How can a small helical protein hold on to a surface that mixes oily side chains, exposed backbone and charges of both signs? That is the problem posed by this site, largely strands and loops, on the Immunity protein 12 domain-containing protein from Bacteroidales.

The target sequence is: MEFTLNIVYGGELNASKALSPFVRNMRKIIKDTFTSFENEAVTMFKVTLFFDGDISSYYNGTGIYQPRYYNVKKEYVVSFCIDRTQWTGNKEKDLNYFIFTITSLMIKNGDLILNKLAKYKYAFDINSYKHCVDICSKKMNDIVNEI

The starting minibinder is: DLDEKRNALDVLLDLVAMGRLRDVSPEDERDFRRLVEDYDRLREKGPTEEELEEFVRKNEDVVDRVLAYLKENQGFN

This is the structural model for those sequences.
Amino acid sequence: MEFTLNIVYGGELNASKALSPFVRNMRKIIKDTFTSFENEAVTMFKVTLFFDGDISSYYNGTGIYQPRYYNVKKEYVVSFCIDRTQWTGNKEKDLNYFIFTITSLMIKNGDLILNKLAKYKYAFDINSYKHCVDICSKKMNDIVNEI
Amino acid sequence: DLDEKRNALDVLLDLVAMGRLRDVSPEDERDFRRLVEDYDRLREKGPTEEELEEFVRKNEDVVDRVLAYLKENQGFN
């Protein structure tokens, strides 16, 4: 399954620079992990991630928004919001919060994928999906511990 | 570029679906709603990358206004 992550930063250029090295590694970890995830239902899984105070005012805080499934190309698209106003300014604490939160959203998103697939009666191995999310979480935590 | 414009259309579709399109002129609101309806219908058909490029190009005026709106009001990058 192909995984694509797009991140929408707020208007603060410095915030995007501070996260850019970690985000690059996270994209690679998630993409590489899900490459071996085989399923008949989803060929492309796209997440748009928002963690900016201004754009998060359109969303009701941290959560999963607007899951969509395009049946012909089997593309699942969803938005995640992570409330950046909870950030402390301590890099390690903030990255740990980010990893925990995105992992929790990815796990919860599994039930939303199943819900979107229900009318098509496609098989989707939710336990294998959650296992891939757990692998990603462990690898992301290893990166933070090495920094 | 096409990835930035596609992401902007996905964001706009979310804002419209949630009823949270704010600080937009009546003309822009009409054009934005039509644009995302057409975009969503196109996505349902399973378009090629070339068909998506053509959609963005044919709607370049409205897509550019969407980008400006999101950047001005949302810090979209």

Every structure here is a model, and every outcome is predicted rather than measured. Each round applies one or more swaps to the best binder so far, called the reference. Swaps always belong to the binder, and target residues are labelled as such.

Problem 1. Binder R20, in a loop, lies against target Y58 and hydrogen-bonds to its backbone and to target N60. Does R20N hurt binding?

Solution. No, predicted binding is essentially unchanged, and the start remains the reference. N20 rests on target Y59 instead, so the arginine's hydrogen bonds seem dispensable.

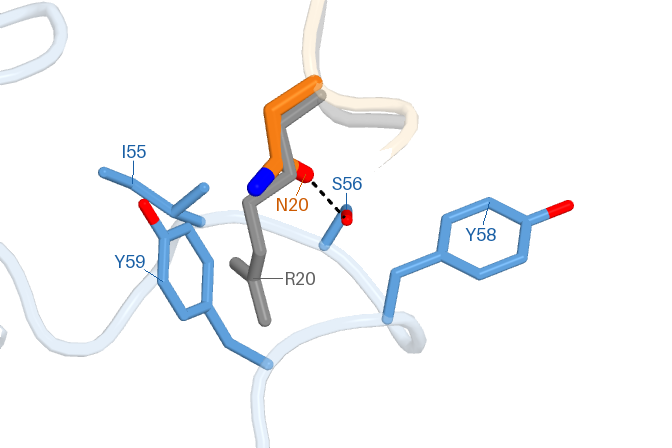
R20N near target Y58 and Y59, with the old binder laid onto the new pose, the old side chain gray, the new one orange and target residues blue. Only one of the repeated predictions is pictured each time, with dashes for its possible hydrogen bonds; only those that persist from model to model count as bonds in the text.

Problem 2. Binder loop residue G46 grazes target V72 and K73, Y69 in helix 3 has no steady partner, and Q74 in the tail packs and hydrogen-bonds with target Y58. Do G46D, Y69V and Q74F make the association less stable?

Solution. Yes, the modelled association becomes less stable. No reliable pose emerges, and the blame cannot be divided among the swaps.

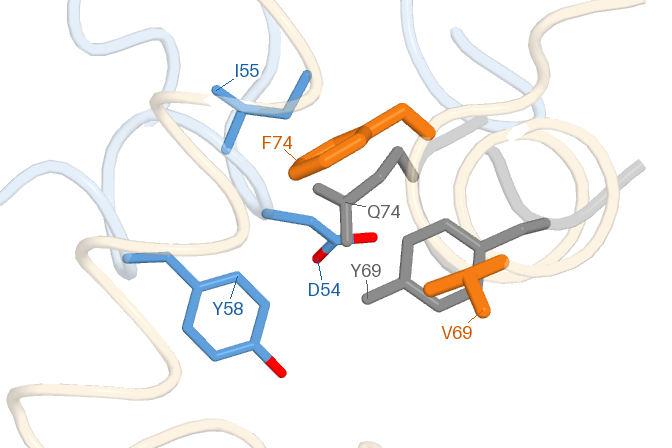
Q74F and Y69V, with target D54, I55 and Y58.

Problem 3. Binder D10 in helix 1 forms a salt bridge with target K46, and D40 in helix 2 hydrogen-bonds to target Y70. Would the variant with D10R and D40N be preferred over the reference?

Solution. No, the reference is predicted to bind better. The variant's placement is uncertain. Arginine facing lysine plausibly turns attraction into repulsion, though D40N may contribute.

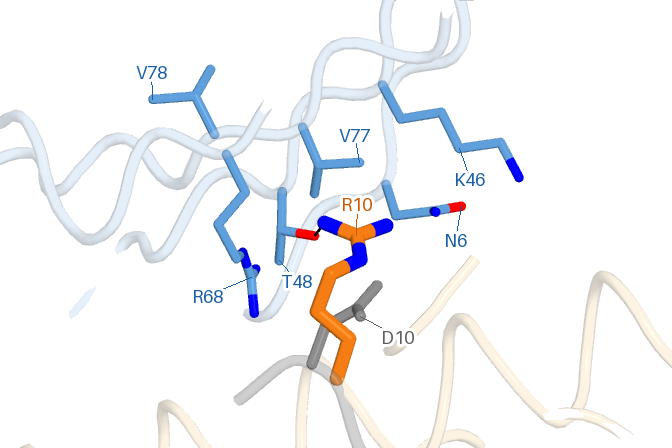
D10R, with target K46, T48 and R68.

Problem 4. The backbone of binder loop residue P47 hydrogen-bonds to target K73. Does P47Y hurt binding?

Solution. Yes, it hurts predicted binding. There is no dependable pose to inspect, but proline's rigid ring may hold this loop in a useful shape.

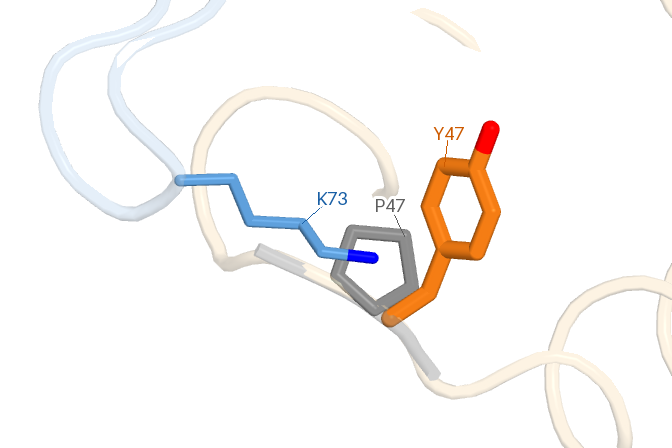
P47Y, with target K73.

Problem 5. At the binder's tip, F76 rests on target V8, while N77 only brushes target I7 and Y9. Do F76Y and N77E make the association less stable?

Solution. No, the computed association becomes more stable, and both swaps enter the reference. Y76 packs against target N6. E77 pairs backbone to backbone with target I7, lies on target Y9 and hydrogen-bonds to target S20. Elsewhere, binder V11 gains packing with target N6 and T48, and E49 a salt bridge with target K73, while D40 loses its bond to target Y70. A better anchored tail probably helps, though neither swap is tested alone.

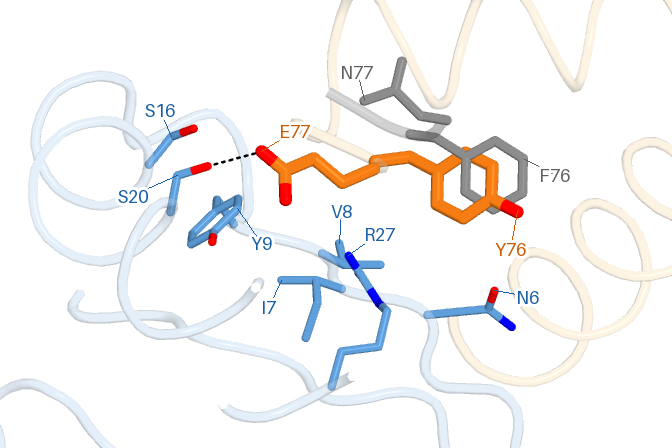
F76Y and N77E near target N6, I7, Y9 and S20, with the old binder laid onto the new pose.

Problem 6. Binder V11 in helix 1 now nestles against target N6 and T48. Would the V11S variant be preferred?

Solution. No, the reference is expected to bind better. The variant cannot be placed reliably. Serine is probably too small and polar to replace valine's packing.

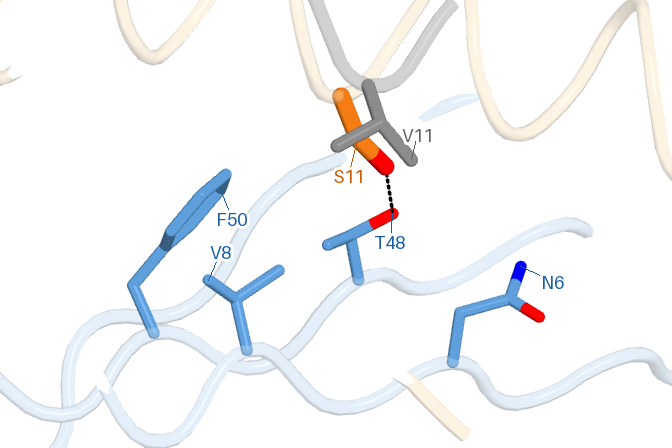
V11S, with target N6, V8, T48 and F50.

Problem 7. Binder N7 in helix 1 hydrogen-bonds to target K46, and E49 in helix 3 pairs with target K73. Do N7Y and E49D hurt binding?

Solution. Yes, predicted binding suffers. D49 keeps the salt bridge, but Y7 trades the hydrogen bond for packing on target T4, and binder V11 loses touch with target N6. That makes N7Y the likelier cause.

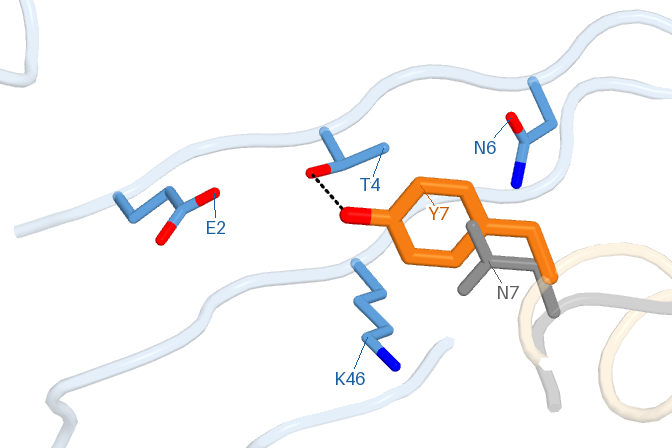
N7Y, with target T4, N6 and K46.

Problem 8. In helix 1, binder D10 pairs with target K46 and L15 leans on target F50. Do D10E and L15D make the association less stable?

Solution. Yes, modelled stability falls, and no trustworthy pose remains. D10E keeps its charge, so suspicion falls on L15D, which would put a water-loving carboxylate against an aromatic ring.

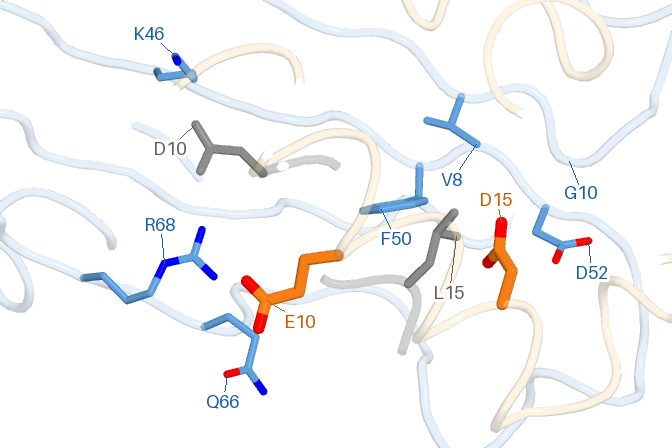
D10E and L15D near target K46 and F50, with the variant laid onto the earlier pose.

Problem 9. Binder R20 now forms a salt bridge with target D52, G75 pairs with the backbone of target Y9, and Y76 touches target N6. Would the variant with R20S, G75F and Y76M be preferred?

Solution. No, the reference is predicted to bind better. The pose shifts: S20 meets target Y58, F75 covers target V8, I55 and Y58, and M76 finds no steady partner. Contacts gained here and elsewhere apparently fail to repay the loss of the backbone bond, binder V11's packing and binder E49's salt bridge.

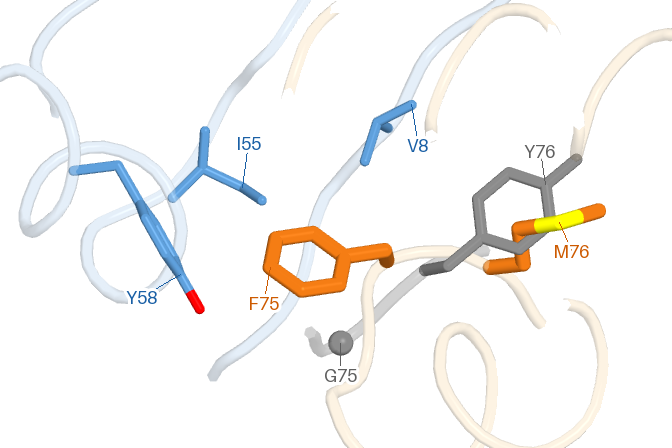
G75F and Y76M with target V8, I55 and Y58, the old binder laid onto the new pose.

Problem 10. Binder N7 hydrogen-bonds to target K46, M18 in helix 1 sits against target F50 and Y65, and Q74 makes backbone bonds with target Y9 and G10. Do N7S, M18K and Q74Y hurt binding?

Solution. Yes, predicted binding is far worse. With the pose unresolved, contacts cannot explain why, although burying lysine's charge among aromatic rings could be costly.

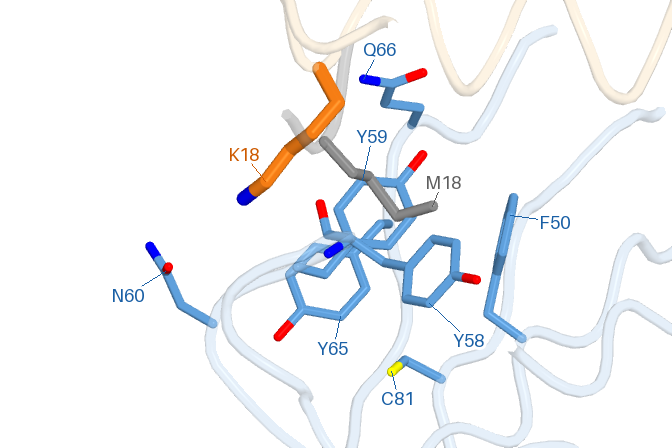
M18K, with target F50, Y59 and Y65.

Problem 11. Binder L13 in helix 1 lies on target R68, G46 grazes target V72, and Q74 pairs with the backbone of target Y9 and G10. Do L13Y, G46D and Q74M make the association less stable?

Solution. No, the modelled association becomes more stable, and all three are carried forward. Y13 only skims target R68, but D46 packs against target N71 and V72 and hydrogen-bonds to their backbone. M74 packs on target V8 and keeps the bond to target G10. Binder A17, R20 and T48 gain contacts with target Y65, D54 and V72, respectively. D46 and M74 look the likeliest contributors. G46D also appears in round 2, a reminder that a losing combination does not condemn each member.

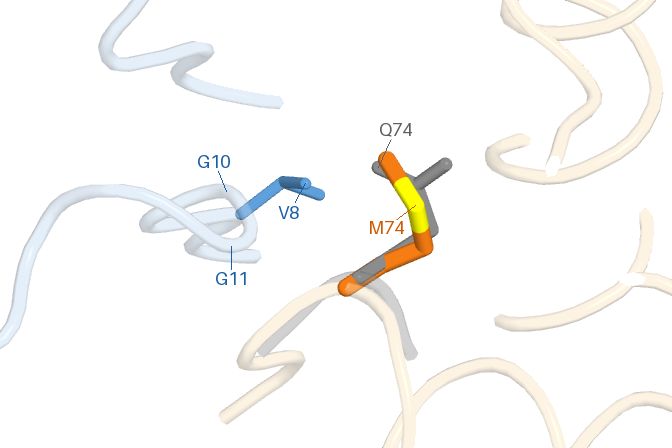
Q74M, with target V8, G10 and G11.

Problem 12. Binder R6 in helix 1 sits close to target K46 and K73. Would the R6V variant be preferred?

Solution. Yes, it is predicted to bind far better and becomes the reference. V6 scarcely reaches target K46, while binder D14 gains a hydrogen bond to target Q66 and E49 packs against target K73. The benefit probably comes from removing a positive charge beside two lysines, since valine itself touches so little.

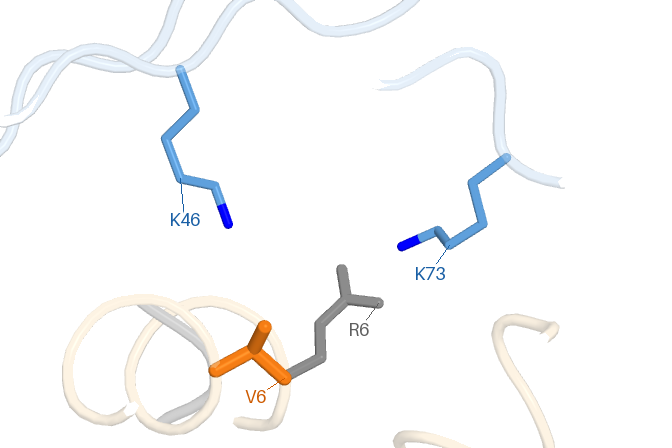
R6V, with target K46 and K73.

Problem 13. Binder L15 touches target F50, M18 fits among target F50, Y59 and Y65, and Y76 rests on target N6. Do L15F, M18W and Y76F hurt binding?

Solution. Yes, computed binding drops sharply. F15 reaches target V8, F50 and Y58, W18 meets target Y58, Y59 and Q66, and F76 stays on target N6. However, binder A17 leaves target Y65, and G75 loses its backbone bond to target Y9. The larger rings may disturb the neighbouring fit.

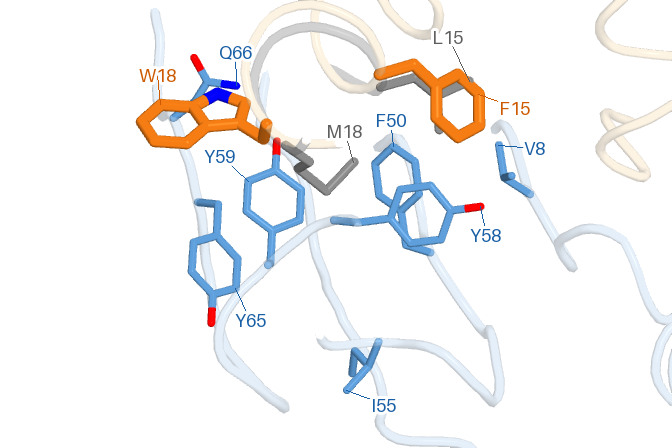
L15F and M18W, with target F50, Y58, Y59 and Y65.

Problem 14. Binder M18 occupies that same aromatic patch. R43 in helix 2 lies on target Y70 and pairs with target E75, near target K46, while D46 holds target Y70, N71 and V72. Do M18F, R43M and D46Y make the association less stable?

Solution. Yes, it is predicted to be much less stable, with no credible pose. Methionine cannot keep the salt bridge and tyrosine is unlikely to copy aspartate's hydrogen bonds, but each swap's share is unknown.

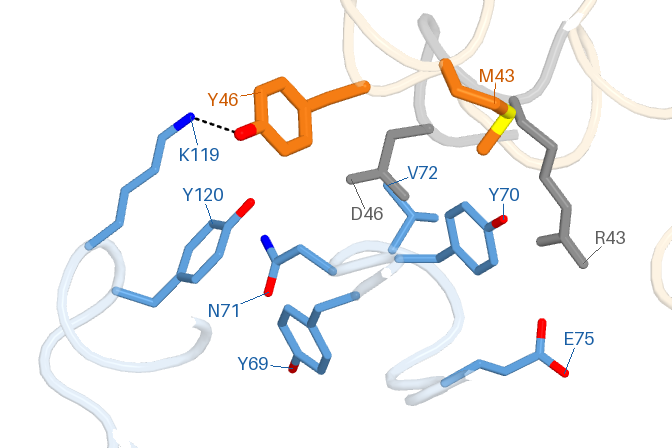
R43M and D46Y, with target Y70, N71, V72 and E75.

Problem 15. Binder V11 packs against target N6 and T48, and loop residue R22 brushes target G10, G11 and D52. Would the variant with V11S and R22N be preferred?

Solution. No, the reference is expected to bind better. S11 hydrogen-bonds to target T48, and N22 has no lasting contact. The tail gains some packing, but binder G75 loses its bond to target Y9 and N7 its packing on target N6. Together with round 6, this suggests that a hydrogen bond cannot replace valine's nonpolar fit.

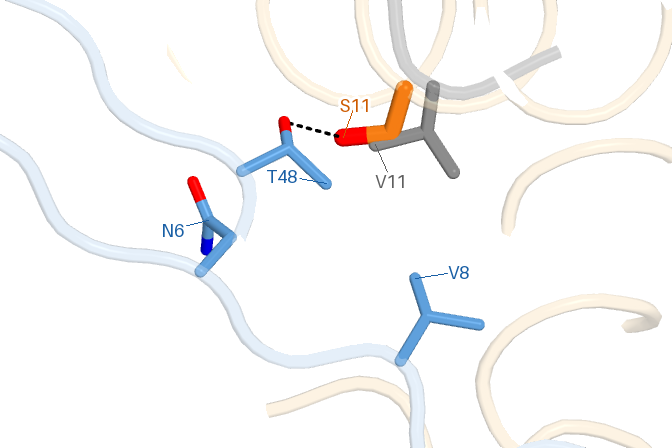
V11S, with target N6, V8 and T48.

Problem 16. Binder L52 in helix 3 lies against target K73. Does L52K hurt binding?

Solution. Yes, it hurts predicted binding severely. K52 gains a salt bridge with target E75 but sits beside the positive target K73, and binder D14 loses its bond to target Q66. Repulsion and lost packing probably outweigh the new pair.

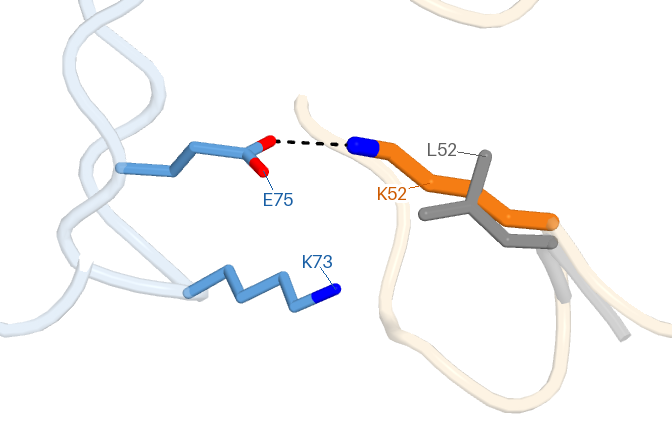
L52K, with target K73 and E75.

Problem 17. Binder D14 in helix 1 touches target F50, hydrogen-bonds to target Q66 and S79, and pairs with target R68. Binder M74 rests on target V8 and bonds to the backbone of target Y9 and G10. Do D14Y and M74Q make the association less stable?

Solution. Yes, computed stability falls steeply, leaving the pose uncertain. Earlier references manage with glutamine at position 74, so disruption of the D14 network is the stronger suspect.

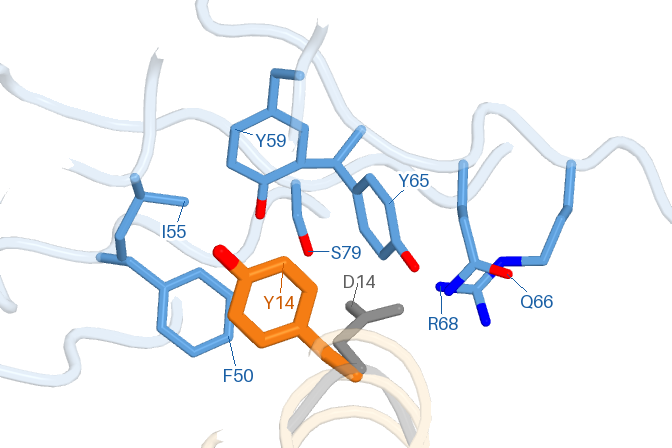
D14Y near target Q66, R68 and S79, with the variant laid onto the earlier pose.

Problem 18. Binder D10 still forms its salt bridge with target K46. Would the D10F variant be preferred?

Solution. No, the reference is predicted to bind far better. F10 packs against target K46, E75 and V77, and binder D3 takes over the pairing with that lysine. Yet binder R43 loses its bridge to target E75, and D14 its bond to target Q66. A ring seems a poor substitute for an acid within this charged network.

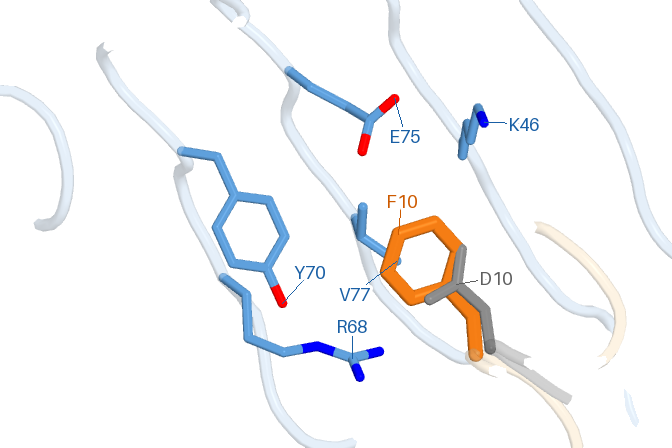
D10F, with target K46, E75 and V77.

Problem 19. Binder L15 leans on target F50, and R22 skims target G10, G11 and D52. Do L15V and R22K hurt binding?

Solution. No, predicted binding is about the same, so the reference stays. V15 still reaches target F50, and K22 has no steady partner. Binder D14's bond to target Q66 and E49's packing on target K73 disappear, which suggests that losing the former does not by itself explain rounds 16 and 18.

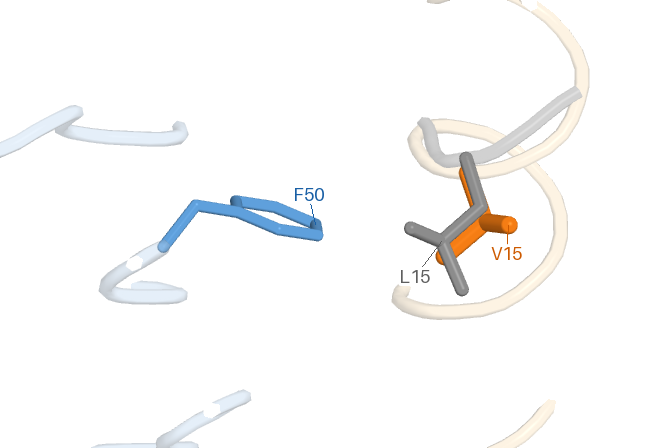
L15V, with target F50.

The best design overall comes from round 12. It carries R6V, L13Y, G46D, Q74M, F76Y and N77E, has a confidently modelled interface, and is predicted to bind far better than the start.

Its sequence is: DLDEKVNALDVLYDLVAMGRLRDVSPEDERDFRRLVEDYDRLREKDPTEEELEEFVRKNEDVVDRVLAYLKENMGYE

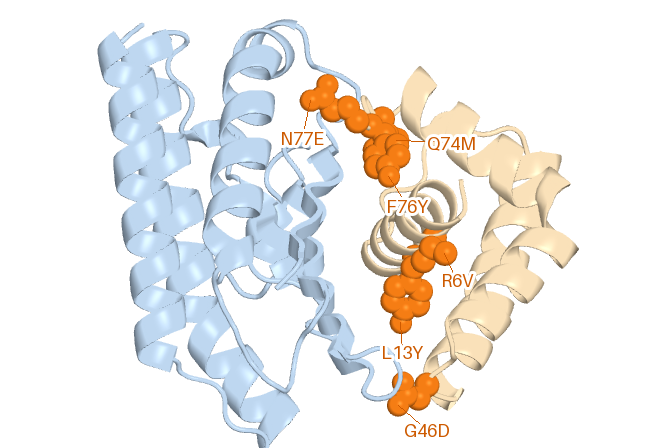
The whole final complex, with the target pale blue, the binder pale orange and side chains that differ from the start as orange spheres.

For this target, the predictions favor a first helix with aspartate at position 10, facing target K46, and at 14, facing target Q66, R68 and S79. Alongside these they favor modest nonpolar side chains: valine at 11, leucine or valine at 15 on target F50, and methionine at 18 among the target's aromatic rings. Binder positions 20 and 22 appear more forgiving.

Around the target's stretch from Y70 to E75, the favored binder offers R43 and E49 for salt bridges, D46 for hydrogen bonds to backbone, and L52 for packing. Its tail, with M74, G75, Y76 and E77, runs along the target and pairs with the backbone of target I7, Y9 and G10. Several of these preferences rest on grouped swaps and are therefore less certain.

The predictions argue against positive charge at binder positions 6 and 52, near the target's lysines, against giving up the acid at 10, and against serine at 11. More tentatively, they disfavor a ring at 14 and either charges or bulky rings at 15 and 18.